The target is inositol monophosphatase from Pseudomonadota.

Target sequence: MRYSANLNIILKAIEKATSHMPRDFIELENLQSNPTSAVKFAAACYNRVKQVLADEFSKLRPEYNLIFSDEKNLIRSQDAEYSYIIHPVDGFDNLIRANPDFTVAVALQHRAINGQKESISAAISKVFGGEAFYCEKGFGAYANNRRIRVSRRNSGELLIASEEPSLLTEKNQSLRSYGCRTLELAYVASSRLEKAIFKNQNYELYKPFTLLAKEAGGKIIEEETKIIVSN

Starting minibinder sequence: LVPLRPGSAEDELRYIDRMLEKWKDDPAHQIKVYKANKELFEENAEVDKDDPEVYAEIMRVIAKIEARIAELEGLL

Predicted structure:
Amino acid sequence: MRYSANLNIILKAIEKATSHMPRDFIELENLQSNPTSAVKFAAACYNRVKQVLADEFSKLRPEYNLIFSDEKNLIRSQDAEYSYIIHPVDGFDNLIRANPDFTVAVALQHRAINGQKESISAAISKVFGGEAFYCEKGFGAYANNRRIRVSRRNSGELLIASEEPSLLTEKNQSLRSYGCRTLELAYVASSRLEKAIFKNQNYELYKPFTLLAKEAGGKIIEEETKIIVSN
Amino acid sequence: LVPLRPGSAEDELRYIDRMLEKWKDDPAHQIKVYKANKELFEENAEVDKDDPEVYAEIMRVIAKIEARIAELEGLL
């Protein structure tokens, strides 16, 4: 097969869930004169993606927990060995505005008997633009069948994704904010950003996707109040 | 040009067999899960049909899944 079993399930489910989104995006562009209609339509897109992903994973892996970014989870067992971590739409406020900076993201997480959790596979699909970023633990990071690696830039101006400007602590750091945290992780993994910074309280639902940056040769730096996903 | 280490269809079937060990006393559930995963292998065979070695492996795995389903159906 072209991919491992774990990654193949994720990529196929995302492809199925997002098959109508190019047409949805055109409709959202036409709805911008009526913000209420745009919000309602975007919410319907979110719910359709969520339902398709839930149906596919429940069919193929009926014993796995489904953990959604909206926290309306499908828990099969408190002791489940595996969970899918699912962002049906990351960057939802961008989707509402027909801004293309949104993704569909899924990771597979393993829970050991001792309760330790680790990501095995992850995918981040930038639906508009056709870039799919994906990885499997120990096998590197890829975008559209090409190997990707973190930036080699360690001097001069560095591009840092962050939730807030105050999280940048050095003079040579320029803020980038895409409104889509999984996309920012994909850009660290693909040499478009040097770092992505998270507040501790916002990190947990994105932590499984940091596997992409690690498989691209990056590192995770944990500090008192923030986490830095770095080149 | 090879983006990832290709997954073996045989390795996936071994994983599915192991996953379903917890369900050894529920043939109907095992059949449902095998059928769902067989559909995925059929889609993968279509994607990889231009690679004779990969295609042949996937088709062997589909046949093994069909045999497992048939055996389980005999237990119902």
């Amino acid at each position: 097969m072209r991919y491992s079993a774990n990654l193949n399930i994720i990529l196929k489910a995302i492809e199925k869930a997002t098959s109508h989104m190019p047409r949805d995006f055109i409709e959202l562009e036409n709805l911008q004169s009526n913000p209420t209609s745009a919000v309602k339509f975007a919410a319907a897109c979110y719910n359709r993606v969520k339902q398709v992903l839930a149906d596919e994973f429940s069919k193929l892996r009926p014993e796995y927990n489904l953990i959604f970014s909206d926290e309306k989870n499908l828990i099969r067992s408190q002791d489940a060995e595996y969970s899918y971590i699912i962002h049906p739409v990351d960057g939802f406020d961008n989707l509402i505005r027909a801004n293309p900076d949104f993704t569909v993201a899924v990771a597979l997480q393993h829970r050991a008997i001792n309760g330790q959790k680790e990501s095995i596979s992850a995918a981040i699909s930038k639906v508009f633009g056709g870039e799919a970023f994906y990885c499997e633990k120990g096998f590197g990071a890829y975008a559209n069948n090409r190997r990707i690696r973190v930036s080699r830039r360690n001097s001069g101006e560095l591009l840092i994704a962050s939730e807030e400007p105050s999280l940048l602590t050095e003079k040579n750091q320029s803020l980038r904010s895409y409104g889509c945290r999984t996309l920012e992780l994909a850009y660290v993994a693909s040499s478009r950003l040097e770092k992505a910074i998270f507040k501790n309280q916002n990190y947990e639902l994105y932590k499984p996707f940091t596997l992409l940056a690690k498989e691209a040769g990056g590192k995770i730096i944990e500090e008192e109040t923030k986490i830095i996903v770095s080149n | 040009l090879v983006p990832l280490r290709p997954g073996s269809a045989e390795d996936e079937l071994r994983y599915i067999d192991r996953m379903l060990e917890k369900w050894k006393d529920d043939p109907a559930h095992q059949i449902k899960v095998y059928k769902a995963n067989k559909e995925l292998f059929e889609e993968n065979a279509e994607v990889d049909k231009d690679d004779p070695e990969v295609y042949a492996e996937i088709m062997r795995v589909i046949a093994k899944i069909e045999a497992r389903i048939a055996e389980l159906e005999g237990l119902l």

All structures and binding effects described here were computed, and confirming them would take experiments.

The first variant changed binder proline 3 to lysine and histidine 29 to phenylalanine, and it was favored by the calculation. In the binder's opening loop, Lys3 grazed target Tyr142, where proline had made no lasting contact. Phe29 in helix 2 rested on target Pro62 as histidine had, and binder Trp23 gained packing against target Pro62 and Glu63. A more hydrophobic setting for Pro62 may have helped, but neither edit was tested alone. Both were carried into the current lead.

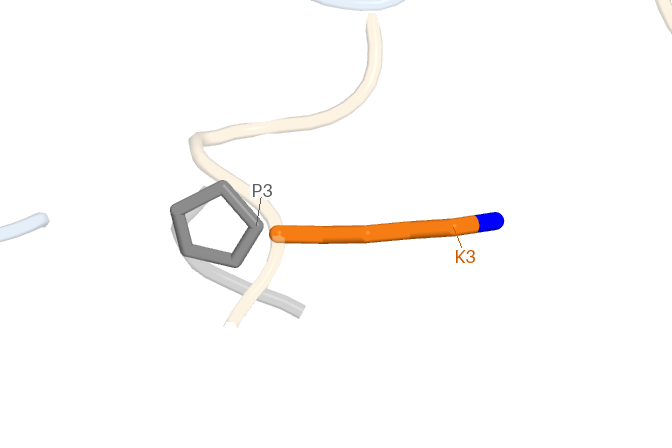
Proline 3 to lysine, with the old binder laid onto the new pose, the old side chain gray and the new one orange; target residues, otherwise blue, are too distant to be drawn. Each close-up shows one of several predicted models, with close polar atoms joined by dashes; some don't hold up in repeat predictions, and the text doesn't count them.

Changing leucine 4 to valine and glutamate 12 to tyrosine was predicted to impair binding severely. The binder's loop residue Leu4 had lain against target Tyr3, Tyr134 and Tyr142, while Glu12 in helix 1 had formed a salt bridge with target Arg61. The variant could not be placed reliably, so lost charge pairing and reduced packing were only possible causes.

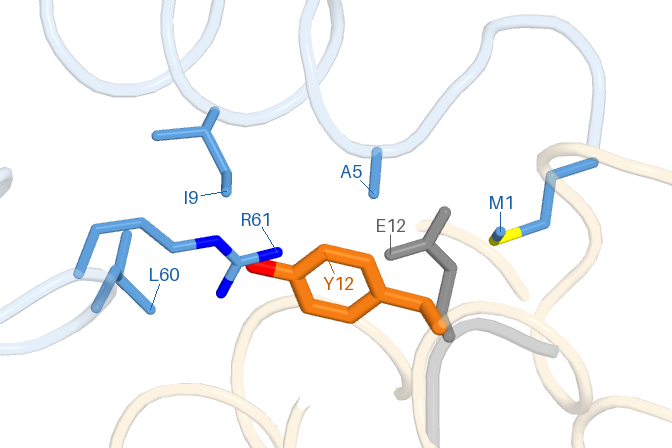
Glutamate 12 to tyrosine, laid onto the earlier pose beside target Met1, Ala5, Ile9, Leu60 and Arg61.

Arginine 5 to tryptophan, paired with alanine 36 to isoleucine, was strongly disfavored by the calculation. Binder Arg5 in the loop had touched target Phe139, and Ala36 in helix 2 had touched target Lys59. Either replacement may have fitted poorly, but no dependable pose emerged to show how.

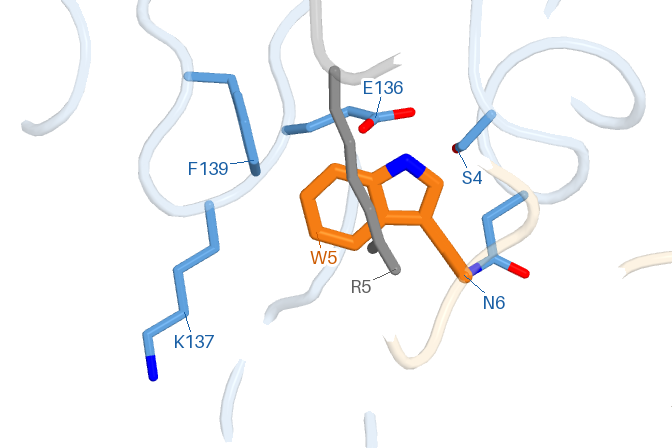
Arginine 5 to tryptophan, laid onto the earlier pose near target Ser4, Glu136 and Phe139.

Serine 8 to alanine was predicted to improve binding greatly and joined the current lead. At the start of binder helix 1, serine had brushed target Met1, whereas alanine brushed target Ser4 and Ala5. The pose also shifted. Binder Leu4 left the target's tyrosines, Leu1 met target Asn8, and Val2 gained a backbone hydrogen bond to Asn8 and packing against target Tyr134. The benefit probably came from this rearrangement more than from alanine's own light contacts.

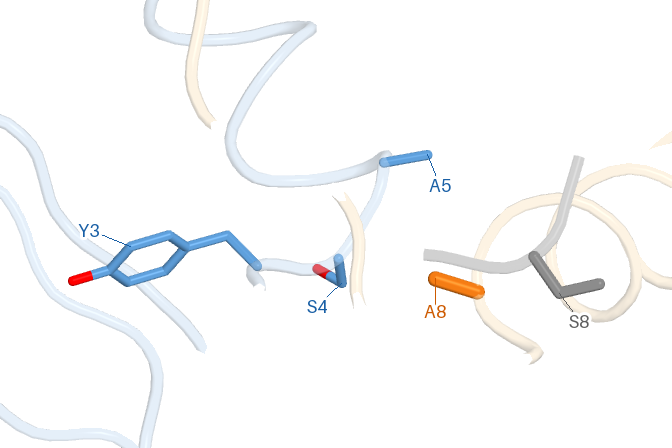
Serine 8 to alanine, with target Tyr3, Ser4 and Ala5.

The calculation disfavored arginine 5 to threonine. In the current lead, binder Arg5 lay along target Arg2, Tyr3 and Phe139 and formed a salt bridge with Glu136. Threonine kept only the Arg2 contact, suggesting that this position benefited from arginine's reach and positive charge.

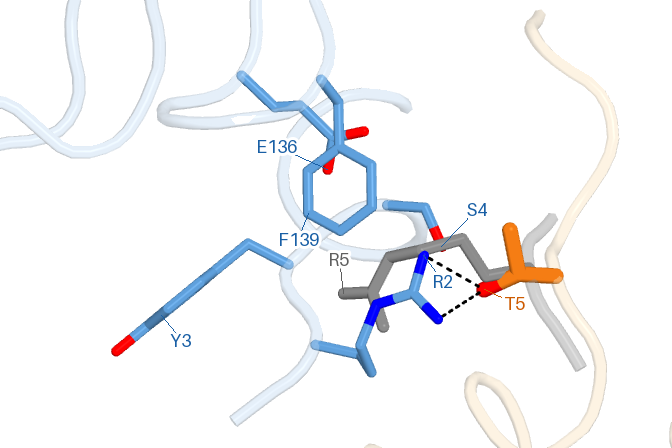
Arginine 5 to threonine, with target Arg2, Tyr3, Glu136 and Phe139.

A variant combining lysine 3 to glycine with proline 6 to arginine was heavily disfavored by the calculation. Binder Gly3 made a backbone hydrogen bond with target Tyr3, where lysine had no stable partner, but Arg6 lost proline's light touch on target Arg2. Binder Asn37 also lost its hydrogen bond to the backbone of target Leu60. Adding glycine and removing proline could both have loosened the loop, making it costlier to order.

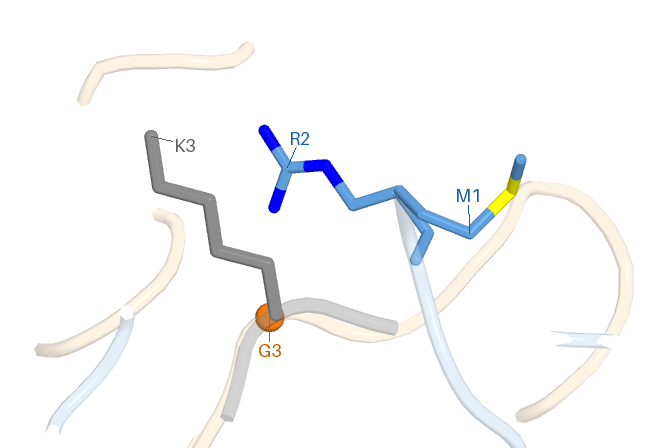
Lysine 3 to glycine, with target Met1 and Arg2.

Together, valine 2 to threonine and valine 54 to glutamate were predicted to impair binding. Binder Thr2 kept the backbone bond to target Asn8 and added further hydrogen bonding there, but lay against target Tyr3 instead of Tyr134. Glu54 in binder helix 3 reached target Arg2, where valine had no regular contact. Binder Tyr15 lost packing with target Glu63, and the bond from Asn37 to target Leu60 disappeared. The effects of the two edits could not be separated.

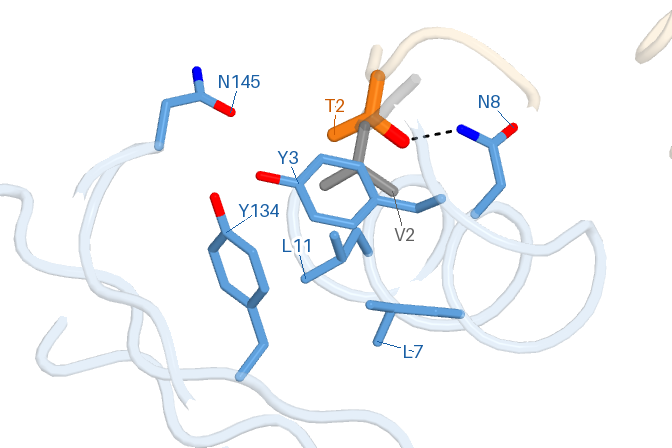
Valine 2 to threonine, with target Tyr3, Leu7, Asn8 and Tyr134.

Valine 33 to methionine, in helix 2, was disfavored by the calculation. Methionine retained valine's contact with target Pro62 and extended to Leu60. However, binder Tyr15 and Trp23 lost packing with target Glu63, and binder Met19 with Pro62. The longer side chain seemed to gain its contact at its neighbors' expense.

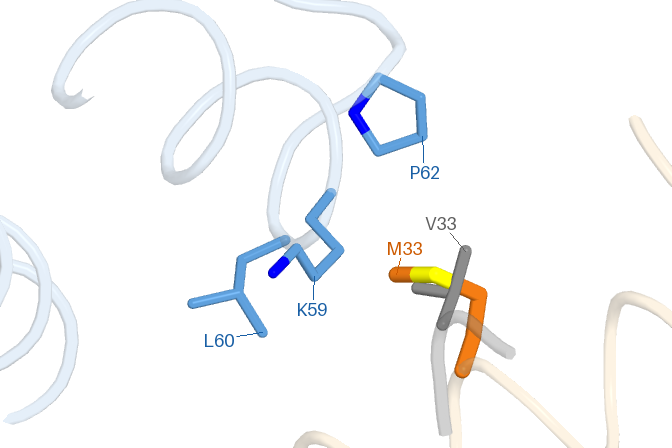
Valine 33 to methionine, with target Lys59, Leu60 and Pro62.

Arginine 18 to glycine with methionine 19 to arginine was predicted to impair binding sharply. In binder helix 1, Arg18 had just reached target Glu81, and Met19 had covered target Pro62 and Glu63. No trustworthy pose was obtained. Glycine might have destabilized the helix, or a charge might have been unsuitable where methionine had packed.

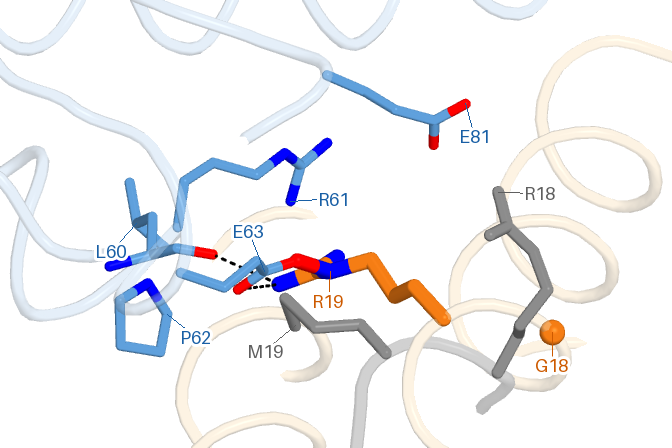
Arginine 18 to glycine and methionine 19 to arginine, with target Pro62, Glu63 and Glu81.

The calculation strongly disfavored lysine 3 to tryptophan combined with methionine 19 to valine. This variant also lacked a reliable pose. Binder Lys3 had no steady contact to lose, so a short, branched valine failing to reach target Pro62 and Glu63 was a plausible cause, although the bulky tryptophan could also have disturbed the loop.

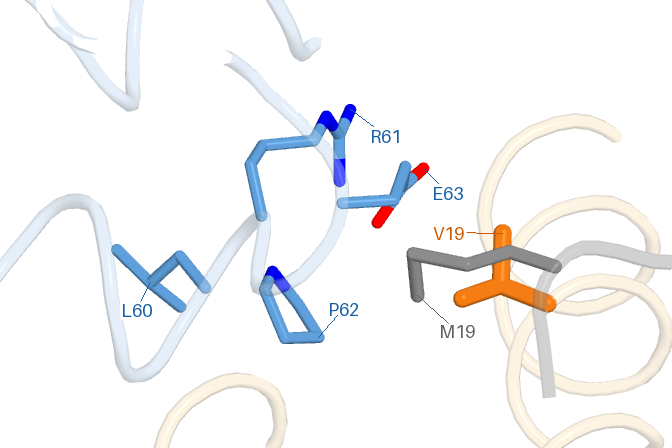
Methionine 19 to valine, with target Leu60, Arg61, Pro62 and Glu63.

Leucine 40 to isoleucine and glutamate 43 to glutamine, both in helix 2, left predicted binding essentially unchanged and were not kept. Binder residue 40 stayed against target Lys12 while exchanging target Ile9 for Leu60. Gln43 still touched Lys12 but lost glutamate's salt bridge to it. Either that bridge contributed little or the two edits offset each other.

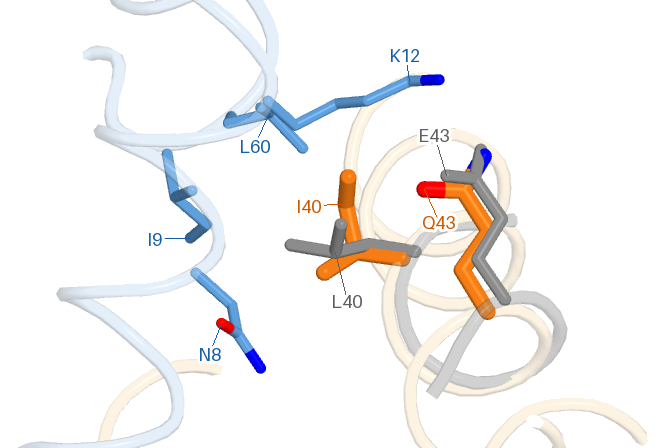
Leucine 40 to isoleucine and glutamate 43 to glutamine, with target Asn8, Ile9, Lys12 and Leu60.

Valine 54 to aspartate was predicted to impair binding. Neither side chain made a lasting contact with the target, so direct contacts did not explain the result. Elsewhere, binder Tyr15 lost packing with target Glu63, and Asn37 its bond to target Leu60. Both losses had also accompanied Glu54, so an acid here may have unsettled the binder's helices.

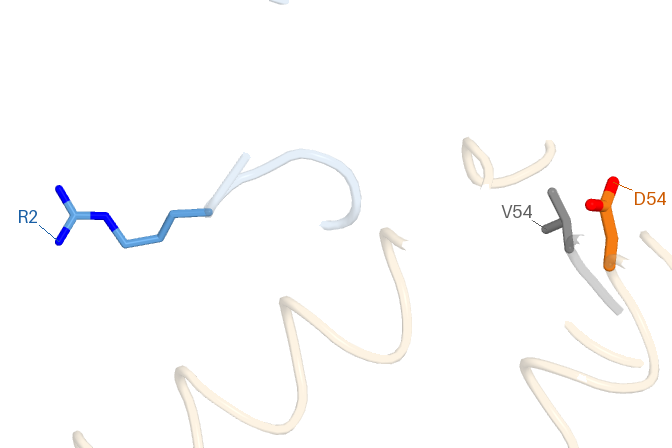
Valine 54 to aspartate, with target Arg2.

Changing valine 2 to asparagine was strongly disfavored by the calculation. Like threonine, asparagine preserved the backbone bond to target Asn8 but traded target Tyr134 for Tyr3. Binder Leu4 came away from target Ala5, Tyr15 lost packing with target Glu63, and Asn44 lost its hydrogen bond to target Asn8. A polar side chain appeared ill suited to holding the loop against the aromatic ring of Tyr134.

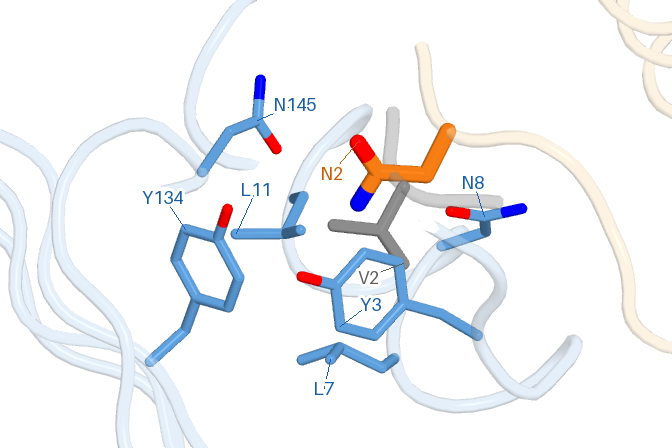
Valine 2 to asparagine, with target Tyr3, Leu7, Asn8 and Tyr134.

Valine 2 to isoleucine was strongly favored by the calculation and became part of the current lead. Binder Ile2 kept both the backbone bond to target Asn8 and the packing against Tyr134, and it also reached target Ser4 and Leu7. Its extra carbon probably filled this largely nonpolar site more completely, which would fit the poorer results with polar residues.

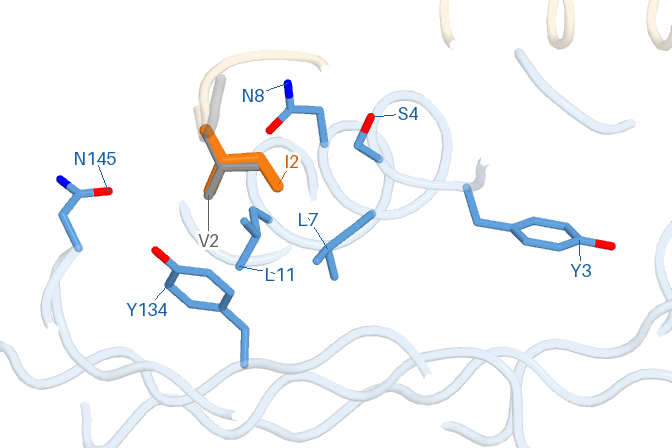
Valine 2 to isoleucine, with target Ser4, Leu7, Asn8 and Tyr134.

Aspartate 11 to glutamate was predicted to impair binding greatly. From binder helix 1, Asp11 had touched target Met1 and held target Arg2 through a salt bridge and a hydrogen bond to its backbone. Glutamate maintained none of these. Backbone hydrogen bonds from binder Arg5 to target Ser4 and from binder Pro6 to target Arg2 also vanished. Since the charge was unchanged, the exact placement of the carboxylate seemed to be what mattered.

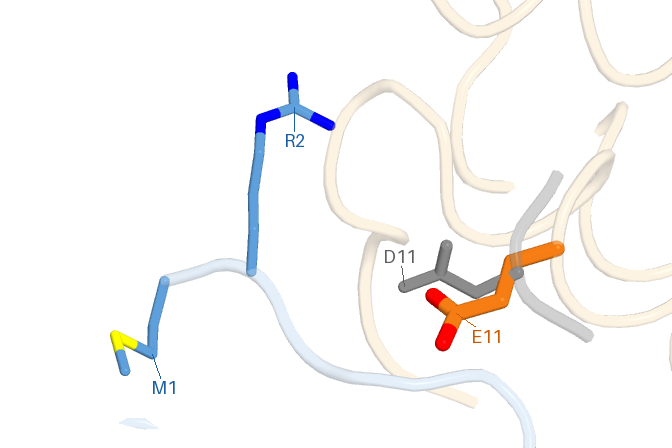
Aspartate 11 to glutamate, with target Met1 and Arg2.

The calculation disfavored tyrosine 15 to tryptophan by a wide margin. Binder Tyr15, in helix 1, had nestled among target Met1, Glu63, Tyr64 and Tyr82 and hydrogen bonded to Glu63. Tryptophan left Glu63, touched target Glu81 and bonded to Tyr64 instead. A new salt bridge from binder Lys22 to Glu63 apparently could not make up for losing tyrosine's fit and hydroxyl group.

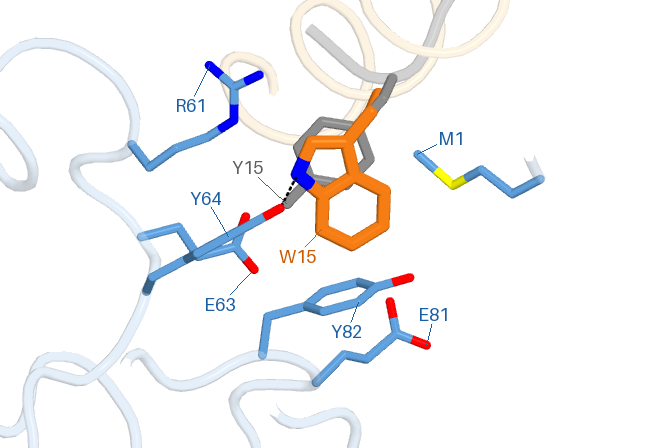
Tyrosine 15 to tryptophan, with target Met1, Glu63, Tyr64, Glu81 and Tyr82.

The best design overall carried valine 2 to isoleucine, proline 3 to lysine, serine 8 to alanine and histidine 29 to phenylalanine. It was strongly favored over the start by the calculation, and its interface was predicted with confidence.

Final sequence: LIKLRPGAAEDELRYIDRMLEKWKDDPAFQIKVYKANKELFEENAEVDKDDPEVYAEIMRVIAKIEARIAELEGLL

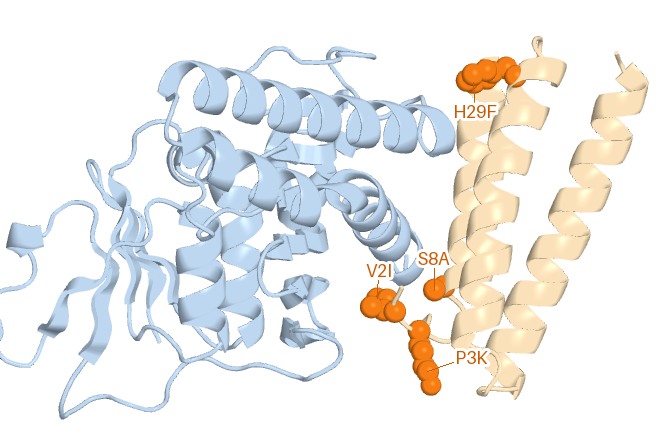
The final complex, with the target pale blue, the binder pale orange and side chains that differ from the start as orange spheres.

Against this target, the predictions favored a binder whose opening loop and first helix held the start of the target chain. Binder position 2 did best with hydrophobic isoleucine against target Leu7 and Tyr134, position 5 with arginine reaching target Glu136, and position 8 with alanine. Position 11 called for the short acid aspartate at target Arg2, and position 15 for tyrosine bonded to target Glu63.

The favored design also surrounded target Pro62 with the binder's nonpolar Met19, Trp23, Phe29 and Val33, and met target Arg61 with Glu12 and Asn37, although most of these were not tested alone. The predictions argued against polar residues at binder position 2, acids at 54 and, less certainly, a more flexible loop. They also argued against the larger side chains tried at 11, 15 and 33, where even chemically conservative edits cost existing contacts.